Mutating a minibinder against a fungal peroxiredoxin

A site that mixes hydrophobic side chains with exposed backbone and charged groups poses a double problem. A binder must cover the nonpolar surface closely, and it must also supply partners for the polar groups that it takes away from water. The target here, a thioredoxin-dependent peroxiredoxin from leotiomyceta, presents such a site to a minibinder of 86 residues. All structures and changes in binding are computed by a model, and none is measured.

Target sequence: MLPKRSPRSEAGVVLFTYPKASTPGCTTQVCLFRDSYEPLTATGLAIHGLSADSTKANTTFKEKKELPYPLLCDPQRTLIGAIGLKKAPSGTQRGVFVVNKEGKILAAEPGGPAATVEVVKKLVEELSKGEAEGAKE

Starting binder sequence: QESAVERLLRAVAIAAARLQERRARRRRRLPYGLRARIGAFTREPLIAPDGSRYVRYTLPPEVVAENSDEPLERMELVVEQDEAQQ

Modelled complex:
Amino acid sequence: MLPKRSPRSEAGVVLFTYPKASTPGCTTQVCLFRDSYEPLTATGLAIHGLSADSTKANTTFKEKKELPYPLLCDPQRTLIGAIGLKKAPSGTQRGVFVVNKEGKILAAEPGGPAATVEVVKKLVEELSKGEAEGAKE
Amino acid sequence: QESAVERLLRAVAIAAARLQERRARRRRRLPYGLRARIGAFTREPLIAPDGSRYVRYTLPPEVVAENSDEPLERMELVVEQDEAQQ
Repeated sequence: MLPKRSPRSEAGVVLFTYPKASTPGCTTQVCLFRDSYEPLTATGLAIHGLSADSTKANTTFKEKKELPYPLLCDPQRTLIGAIGLKKAPSGTQRGVFVVNKEGKILAAEPGGPAATVEVVKKLVEELSKGEAEGAKE
Repeated sequence: QESAVERLLRAVAIAAARLQERRARRRRRLPYGLRARIGAFTREPLIAPDGSRYVRYTLPPEVVAENSDEPLERMELVVEQDEAQQ
């Protein structure tokens, strides 16, 4: 027996990475995510920024740019490395990594500030379209 | 009951384990794959010199695939205490 109603869109997590808090490209990126926050989270995705900055640097960055989402600190880049966004020989590759609550990777890409936001926008469109198609059938 | 941050960290740990398995399979055959065991987080409250409060999460212990040459590593993440409690 099929479920009477499709579950609402998967609850999931967006991790976008940036090389260094409070620099120009990273500022562009966090502001683009902030400015699109409502549509990007409409399907239940939770947005988090991720960098190797100190807690002080990321807190200052979040407060100064009035970000509605957390900035996570990974000073040793162990999480950044595990998701494939560590630069050799050192540093953090700008990118975006999206997973659902079951740990399925929905997107994993390096990219520039705007490109990382566009990946999430497109994913939100696909998730919304999938729900509409299920209801049609 | 798991917080929103803990659910995030669990989902990311599962995804990271799957990336490690995929990488191991590309380098050599891994017929049954890695069985990642996702354990409990450890939490450590931190107080910065200016009095700000944070929580350090240590993600689940490393799991070594039977025939992988690259074990999963323990991951650490630090978040503001208010956000850790949401």

The starting binder meets the target mainly through its first helix and fifth strand. On the helix, Leu8, Val12, Ala15 and Leu19 cover a patch that includes the target's Val13, Leu15, Leu79, Phe97 and Ile105. The strand lays Leu77 and Val79 against the target's Leu72 and pairs its backbone with that of the target's Cys73. Each variant is made from, and compared with, the best design so far, called the baseline.

The first variant combines E76I and L77I in the fifth strand. The binder's Glu76 makes a backbone hydrogen bond to the target's Thr78, while Leu77 rests on the target's Leu72 and Leu79. In comparison to the baseline, the binder carrying both mutations shows a predicted loss of affinity. The model cannot place it reliably, so its contacts are unknown. Isoleucine branches closer to the backbone than leucine and may fit poorly at position 77, but either mutation could be responsible, and neither is kept.

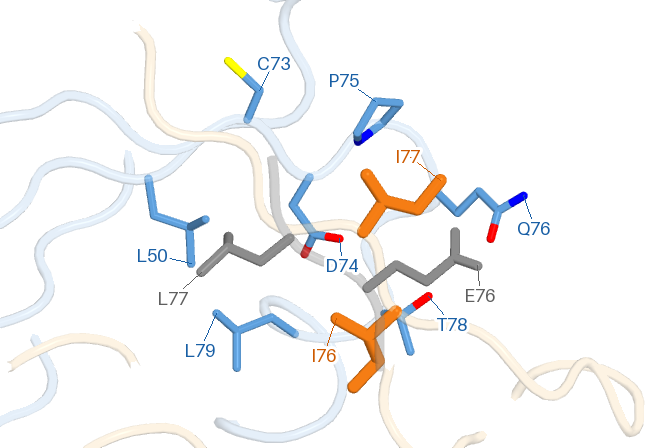
The E76I and L77I mutations near the target's Cys73, Thr78 and Leu79, with old side chains in gray, new ones in orange and target residues in blue. Here and below, any dashes link polar atoms that lie close in one sampled model; the text counts only contacts that most of the models share.

R18P changes a helix residue, Arg18, that hydrogen bonds to the backbone of Gly103 in a target loop. The computed result is probably a worse binder, and arginine stays. No dependable pose emerges. Proline cannot donate the hydrogen bond and also tends to distort helices, and either property could explain the loss.

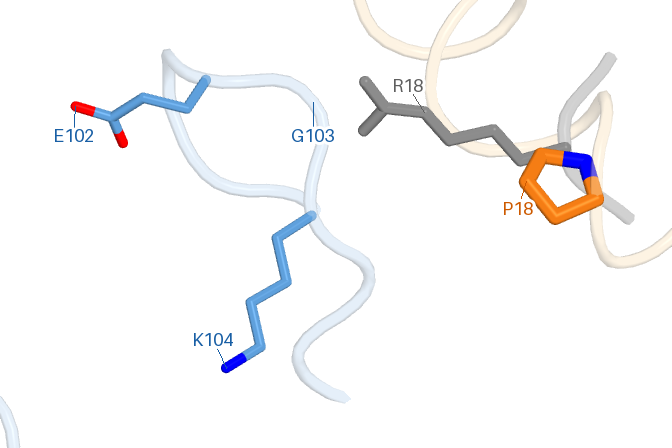
The R18P mutation beside the target's Glu102, Gly103 and Lys104.

R18I replaces the same arginine, the partner of the target's Gly103, with a branched hydrocarbon. According to the prediction, this variant binds the target worse than the baseline. Its placement is also uncertain, and it is dropped. Isoleucine is much easier than proline for a helix to accommodate, so the shared loss suggests that the polar contact itself matters.

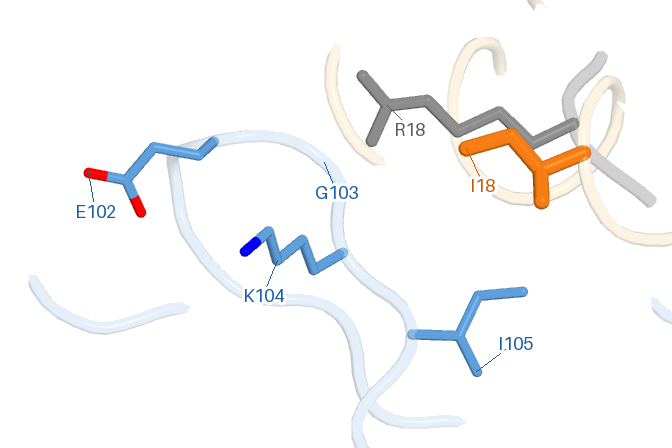
The R18I mutation with the target loop from Glu102 to Ile105.

V78E puts a charge on the fifth strand, where the binder's Val78 touches the target's Thr55 and shares a backbone hydrogen bond with its Cys73. Relative to the baseline, the binder carrying V78E shows a predicted gain in affinity, and it becomes the new baseline. Glu78 keeps the backbone bond and lies against the target's Pro75. Elsewhere, the binder's Asp50 gains a salt bridge to the target's Lys56, while its Leu19 leaves the target's Phe97. The benefit may therefore come from a small resettling of the interface, since the glutamate forms no salt bridge of its own.

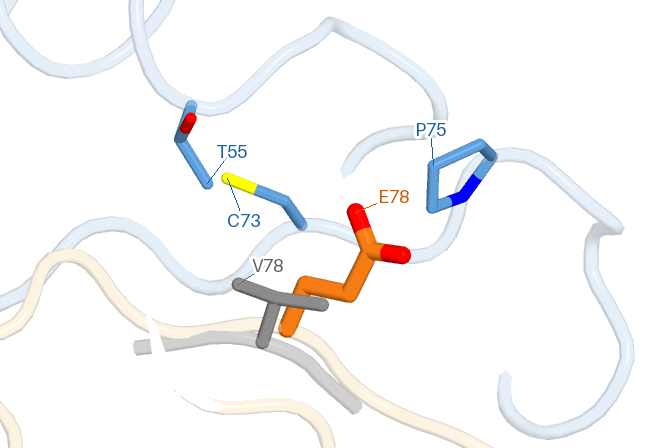
The V78E mutation among the target's Thr55, Cys73 and Pro75.

M75Y and E83D are made together. The binder's Met75 lies on the target's Leu79 and Ala82, and its loop residue Glu83 touches the target's Pro70 and forms a salt bridge with Lys62. The model rates this as probably a worse binder, and the pair is set aside. The bound arrangement is unresolved. A rigid ring may not fit where methionine can bend, or the shorter aspartate may reach the lysine less well, but the two effects cannot be separated.

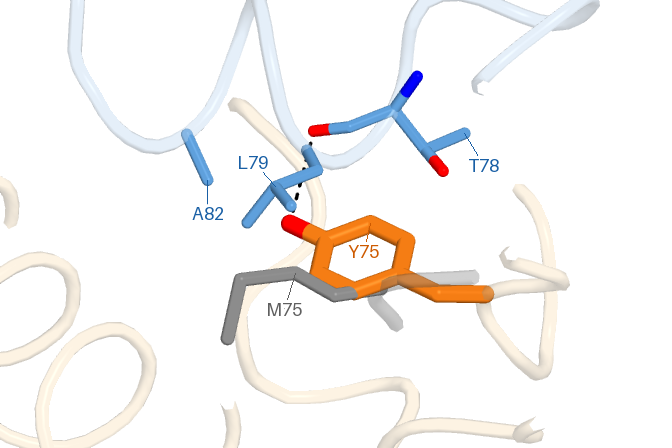
The M75Y mutation near the target's Thr78, Leu79 and Ala82.

Another variant pairs V12P with E83L. In the baseline, the helix residue Val12 contacts the target's Leu79, and Glu83 pairs with the target's Lys62. The prediction has this variant binding far worse than the baseline, and it is discarded. No trustworthy complex is obtained. Proline plausibly disrupts the contact helix, and leucine cannot form the salt bridge, though the share of each is unknown.

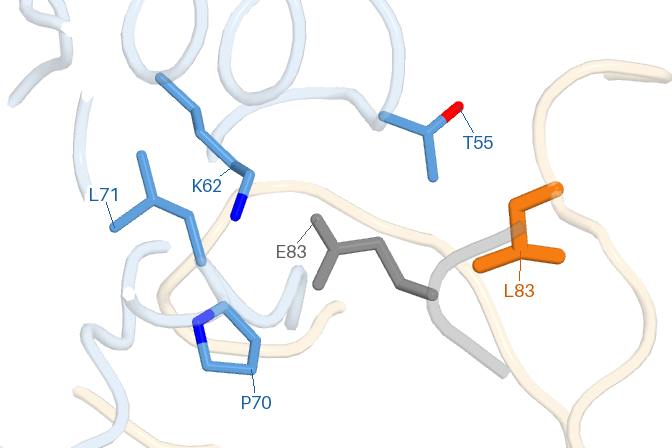
The E83L mutation, with the variant laid onto the earlier design's pose, near the target's Lys62, Pro70 and Leu71.

L8Y enlarges the helix residue Leu8, which nestles among the target's Val13, Leu15, His48 and Leu72. Compared with the baseline, the binder carrying L8Y shows a large computed loss of affinity, so leucine is retained. The model finds no convincing placement. A reasonable inference is that, as this baseline sits on the target, the space around the leucine does not accept a longer, flat ring with a polar tip.

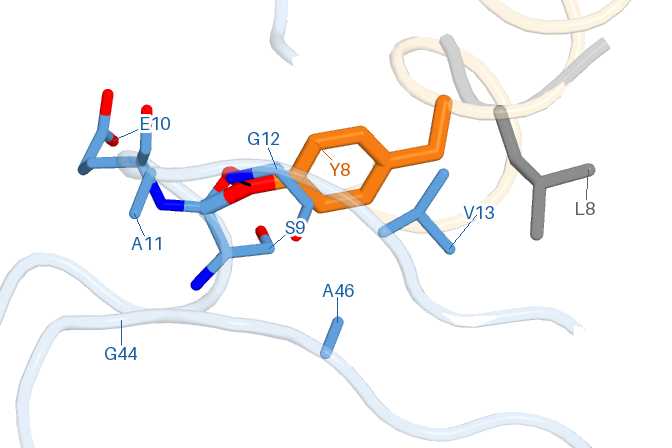
The L8Y mutation near the target's Glu10, Gly12, Val13 and Ala46.

E76D shortens the strand residue whose backbone bonds to the target's Thr78. By the model's estimate, this is probably a far worse binder, and it is not carried forward. Its pose is uncertain, and a backbone contact does not by itself explain such sensitivity to the side chain. Aspartate keeps the charge but is less suited to strands than glutamate, which may contribute.

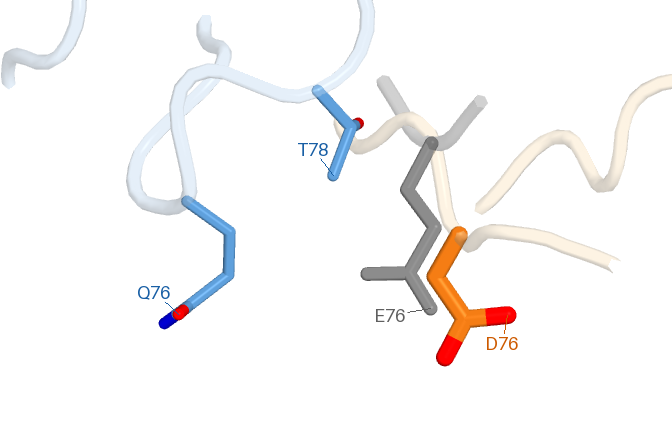
The E76D mutation, with the variant laid onto the earlier design's pose, beside the target's Gln76 and Thr78.

E78T alters the binder's Glu78, which bonds through its backbone to the target's Cys73 and touches Pro75. According to the prediction, the E78T variant binds worse than the baseline, and glutamate remains. Its contacts cannot be assigned with confidence. Threonine resembles the original valine in shape, so in this setting a longer, charged side chain seems preferable to a short, branched one.

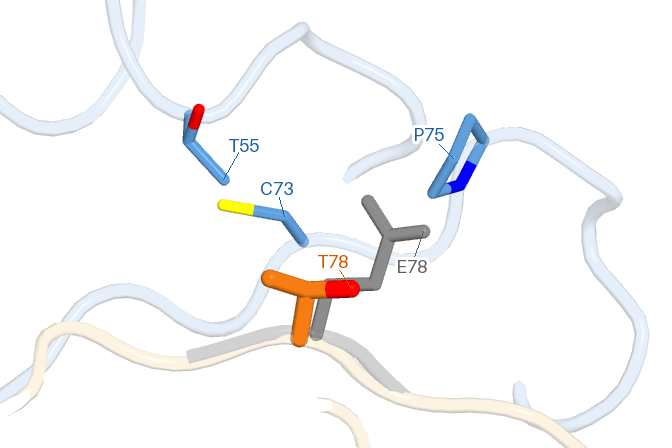
The E78T mutation with the target's Thr55, Cys73 and Pro75.

A16G removes the methyl group with which the binder's Ala16 touches the target's Ala82. Against the baseline, the binder carrying A16G shows a large predicted loss of affinity, and the mutation is rejected. The model settles on no reliable arrangement. Glycine probably costs both a close nonpolar contact and some helix stability, because its flexible backbone favors the unfolded state.

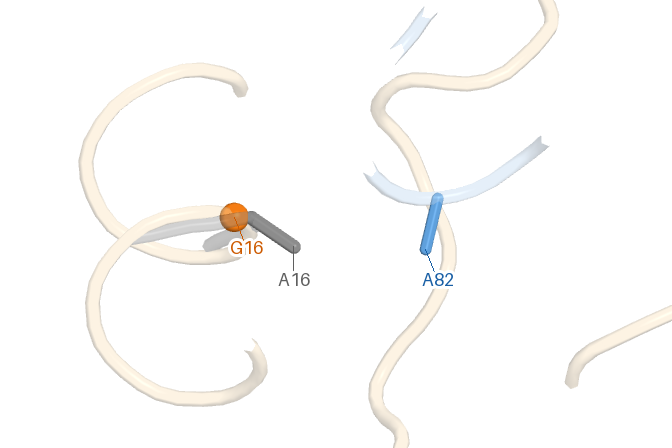
The A16G mutation opposite the target's Ala82.

S52R and M75R introduce two arginines. Ser52, in the binder's third strand, has no persistent contact with the target, whereas Met75 lies on the target's Leu79 and Ala82. The computed result is probably a far better binder, and it becomes the baseline. Arg52 lies against the target's Lys56 and Thr59, Arg75 finds no steady partner, and the binder shifts on the site.

In the new pose, the backbone bond to the target's Thr78 passes from the binder's Glu76 to Glu78, and the binder's Glu80 now pairs with the target's Cys73. This suggests that the strand slides by two residues, a step that keeps its side chains facing the same way. The binder's Val79 also gains the target's Leu79, while its Asp50 salt bridge and the contact of Ala15 with the target's Phe97 are lost. The new alignment may explain the gain, but neither arginine can be credited alone.

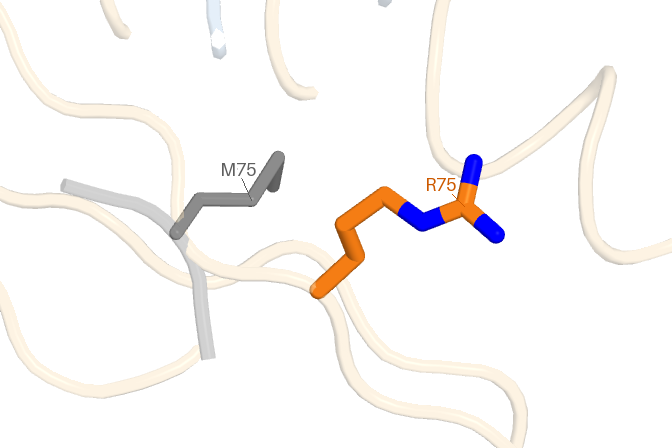
The M75R mutation, with the old binder laid onto the new pose and no target residue close enough to be drawn.

L8Y is now made in this baseline, where Leu8 again contacts the target's Val13, Leu15, His48 and Leu72. The variant is predicted to bind better than the baseline and replaces it. Tyr8 lies across the target's Gly12, Val13 and Ala46. Further along the helix, Val12 regains the target's Leu15, and Ala15 and Leu19 regain its Phe97. The same mutation is strongly unfavorable before the arginines arrive, so the shifted pose probably gives the ring room and lets the helix seat more closely.

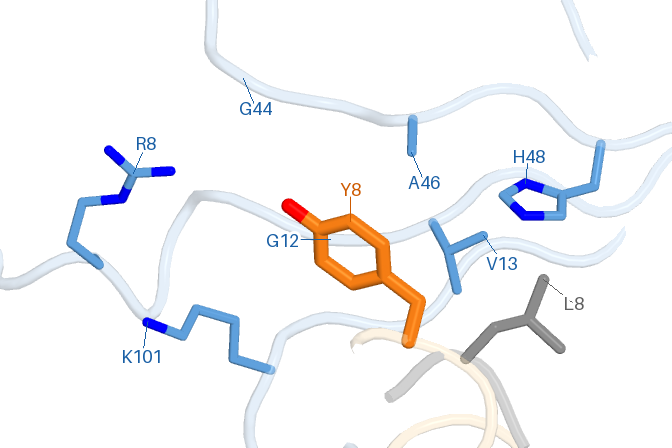
The L8Y mutation among the target's Gly12, Val13, Ala46 and His48.

R18N puts a short amide in place of Arg18, which here hydrogen bonds to the backbone of the target's Glu102 and Gly103. In comparison to the baseline, the binder carrying R18N shows a large modelled loss of affinity and is dropped. Asn18 only grazes Gly103, and the binder's Ala11 and Leu19 lose the target's Lys101 and Phe97, respectively. Polarity alone appears insufficient without the reach, and perhaps the charge, of arginine.

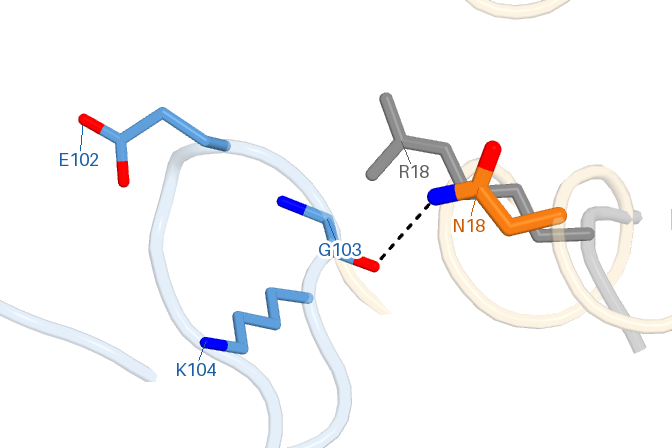
The R18N mutation beside the target's Glu102, Gly103 and Lys104.

A11W comes together with E78V, which restores the starting residue in the strand. The binder's Ala11 touches the target's Lys101, and its Glu78 makes the backbone bond to the target's Thr78. The model marks this as probably a better binder, and both mutations enter the baseline. Trp11 spreads over the target's Glu10, Gly12, Val13, Asn100 and Lys101, and Val78 keeps the backbone bond. The binder's Arg7 gains a salt bridge with the target's Glu10, although Val12 and Leu19 lose the target's Leu79 and Phe97. The broad indole ring is a plausible source of the gain, but its effect is not isolated from that of the valine.

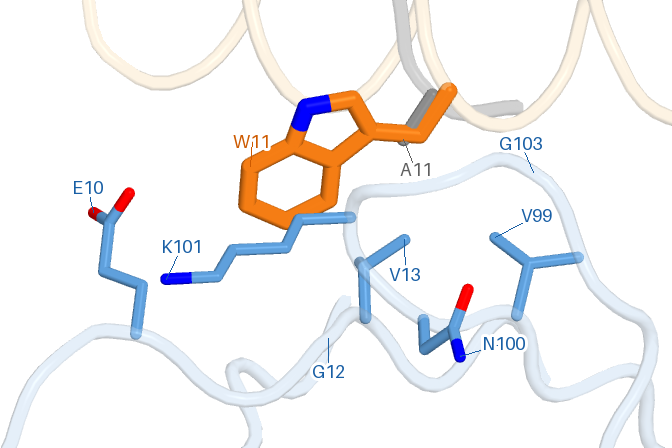
The A11W mutation with the target's Glu10, Gly12, Val13, Asn100 and Lys101.

R18P is made in the tryptophan-bearing baseline, where Arg18 bonds to the backbone of the target's Glu102. According to the prediction, this variant binds far worse than the baseline, and arginine is kept. Pro18 makes no lasting contact, and the binder's Val12 and Leu19 come away from the target's Leu15 and Ile105. Losses on both sides of the proline suggest a disturbed helix in addition to the missing hydrogen bond.

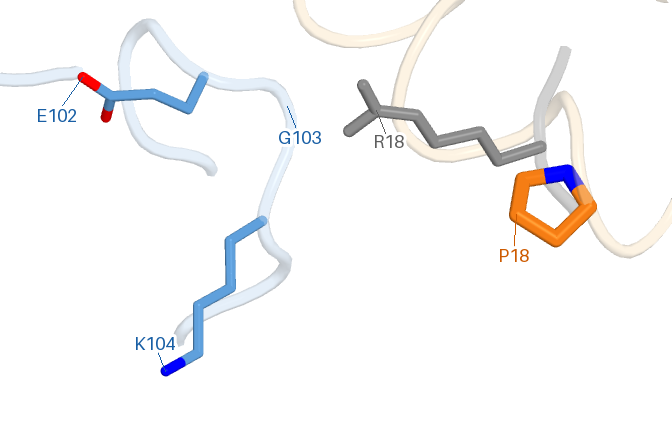
The R18P mutation near the target loop from Glu102 to Lys104.

E44L changes Glu44, a residue of the binder's second strand with no regular contact to the target. Relative to the baseline, the binder carrying E44L shows a large predicted loss of affinity, and it is not adopted. It cannot be positioned with confidence, and the contacts do not explain the result. An effect on the binder's own fold is possible.

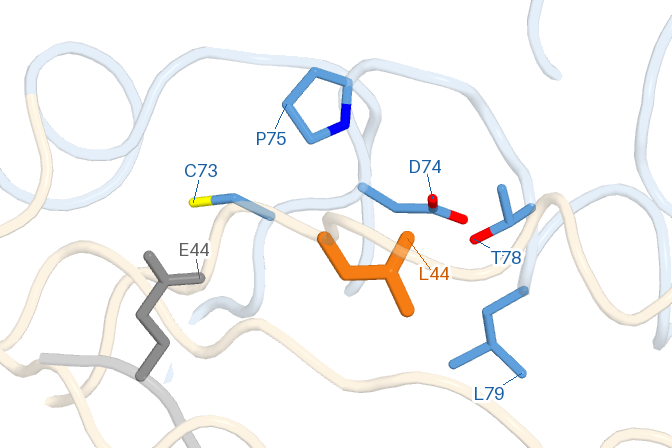
The E44L mutation, with the variant laid onto the earlier design's pose, shown with the target's Asp74, Pro75 and Thr78.

The best design overall is the one produced by A11W with E78V. It differs from the start by L8Y, A11W, S52R and M75R, and it is predicted to bind far better, with a confidently modelled interface.

Final binder sequence: QESAVERYLRWVAIAAARLQERRARRRRRLPYGLRARIGAFTREPLIAPDGRRYVRYTLPPEVVAENSDEPLERRELVVEQDEAQQ

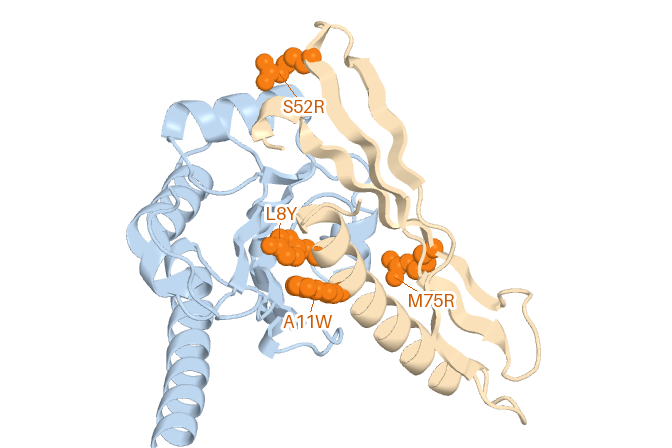
The whole final complex, with the target in pale blue, the binder in pale orange and the side chains that differ from the start as orange spheres.

For this target, the predictions favor a helix with a nonpolar face and a long hydrogen bond donor beside it. The binder's Val12, Ala15 and Leu19 cover the target's Leu15 and Ile105, while aromatic residues at binder positions 8 and 11 cover the surface around the target's Val13. Tyrosine at position 8 is favored only in the shifted pose. At position 18, arginine reaches the backbone of the target loop and is preferred to proline, isoleucine and asparagine.

The predictions also favor a strand that bonds through its backbone at positions 78 and 80 to the target's Thr78 and Cys73, with aliphatic side chains at 77 and 79 against the target's Leu72 and Leu79. This alignment appears when arginines occupy binder positions 52 and 75 together, and it accommodates either glutamate or valine at 78. The predictions argue against proline or glycine in the contact helix, aspartate at 76 and leucine at 44. Replacing the binder's Leu77 or Glu83 is also disfavored, though that evidence comes only from paired mutations in the earlier pose.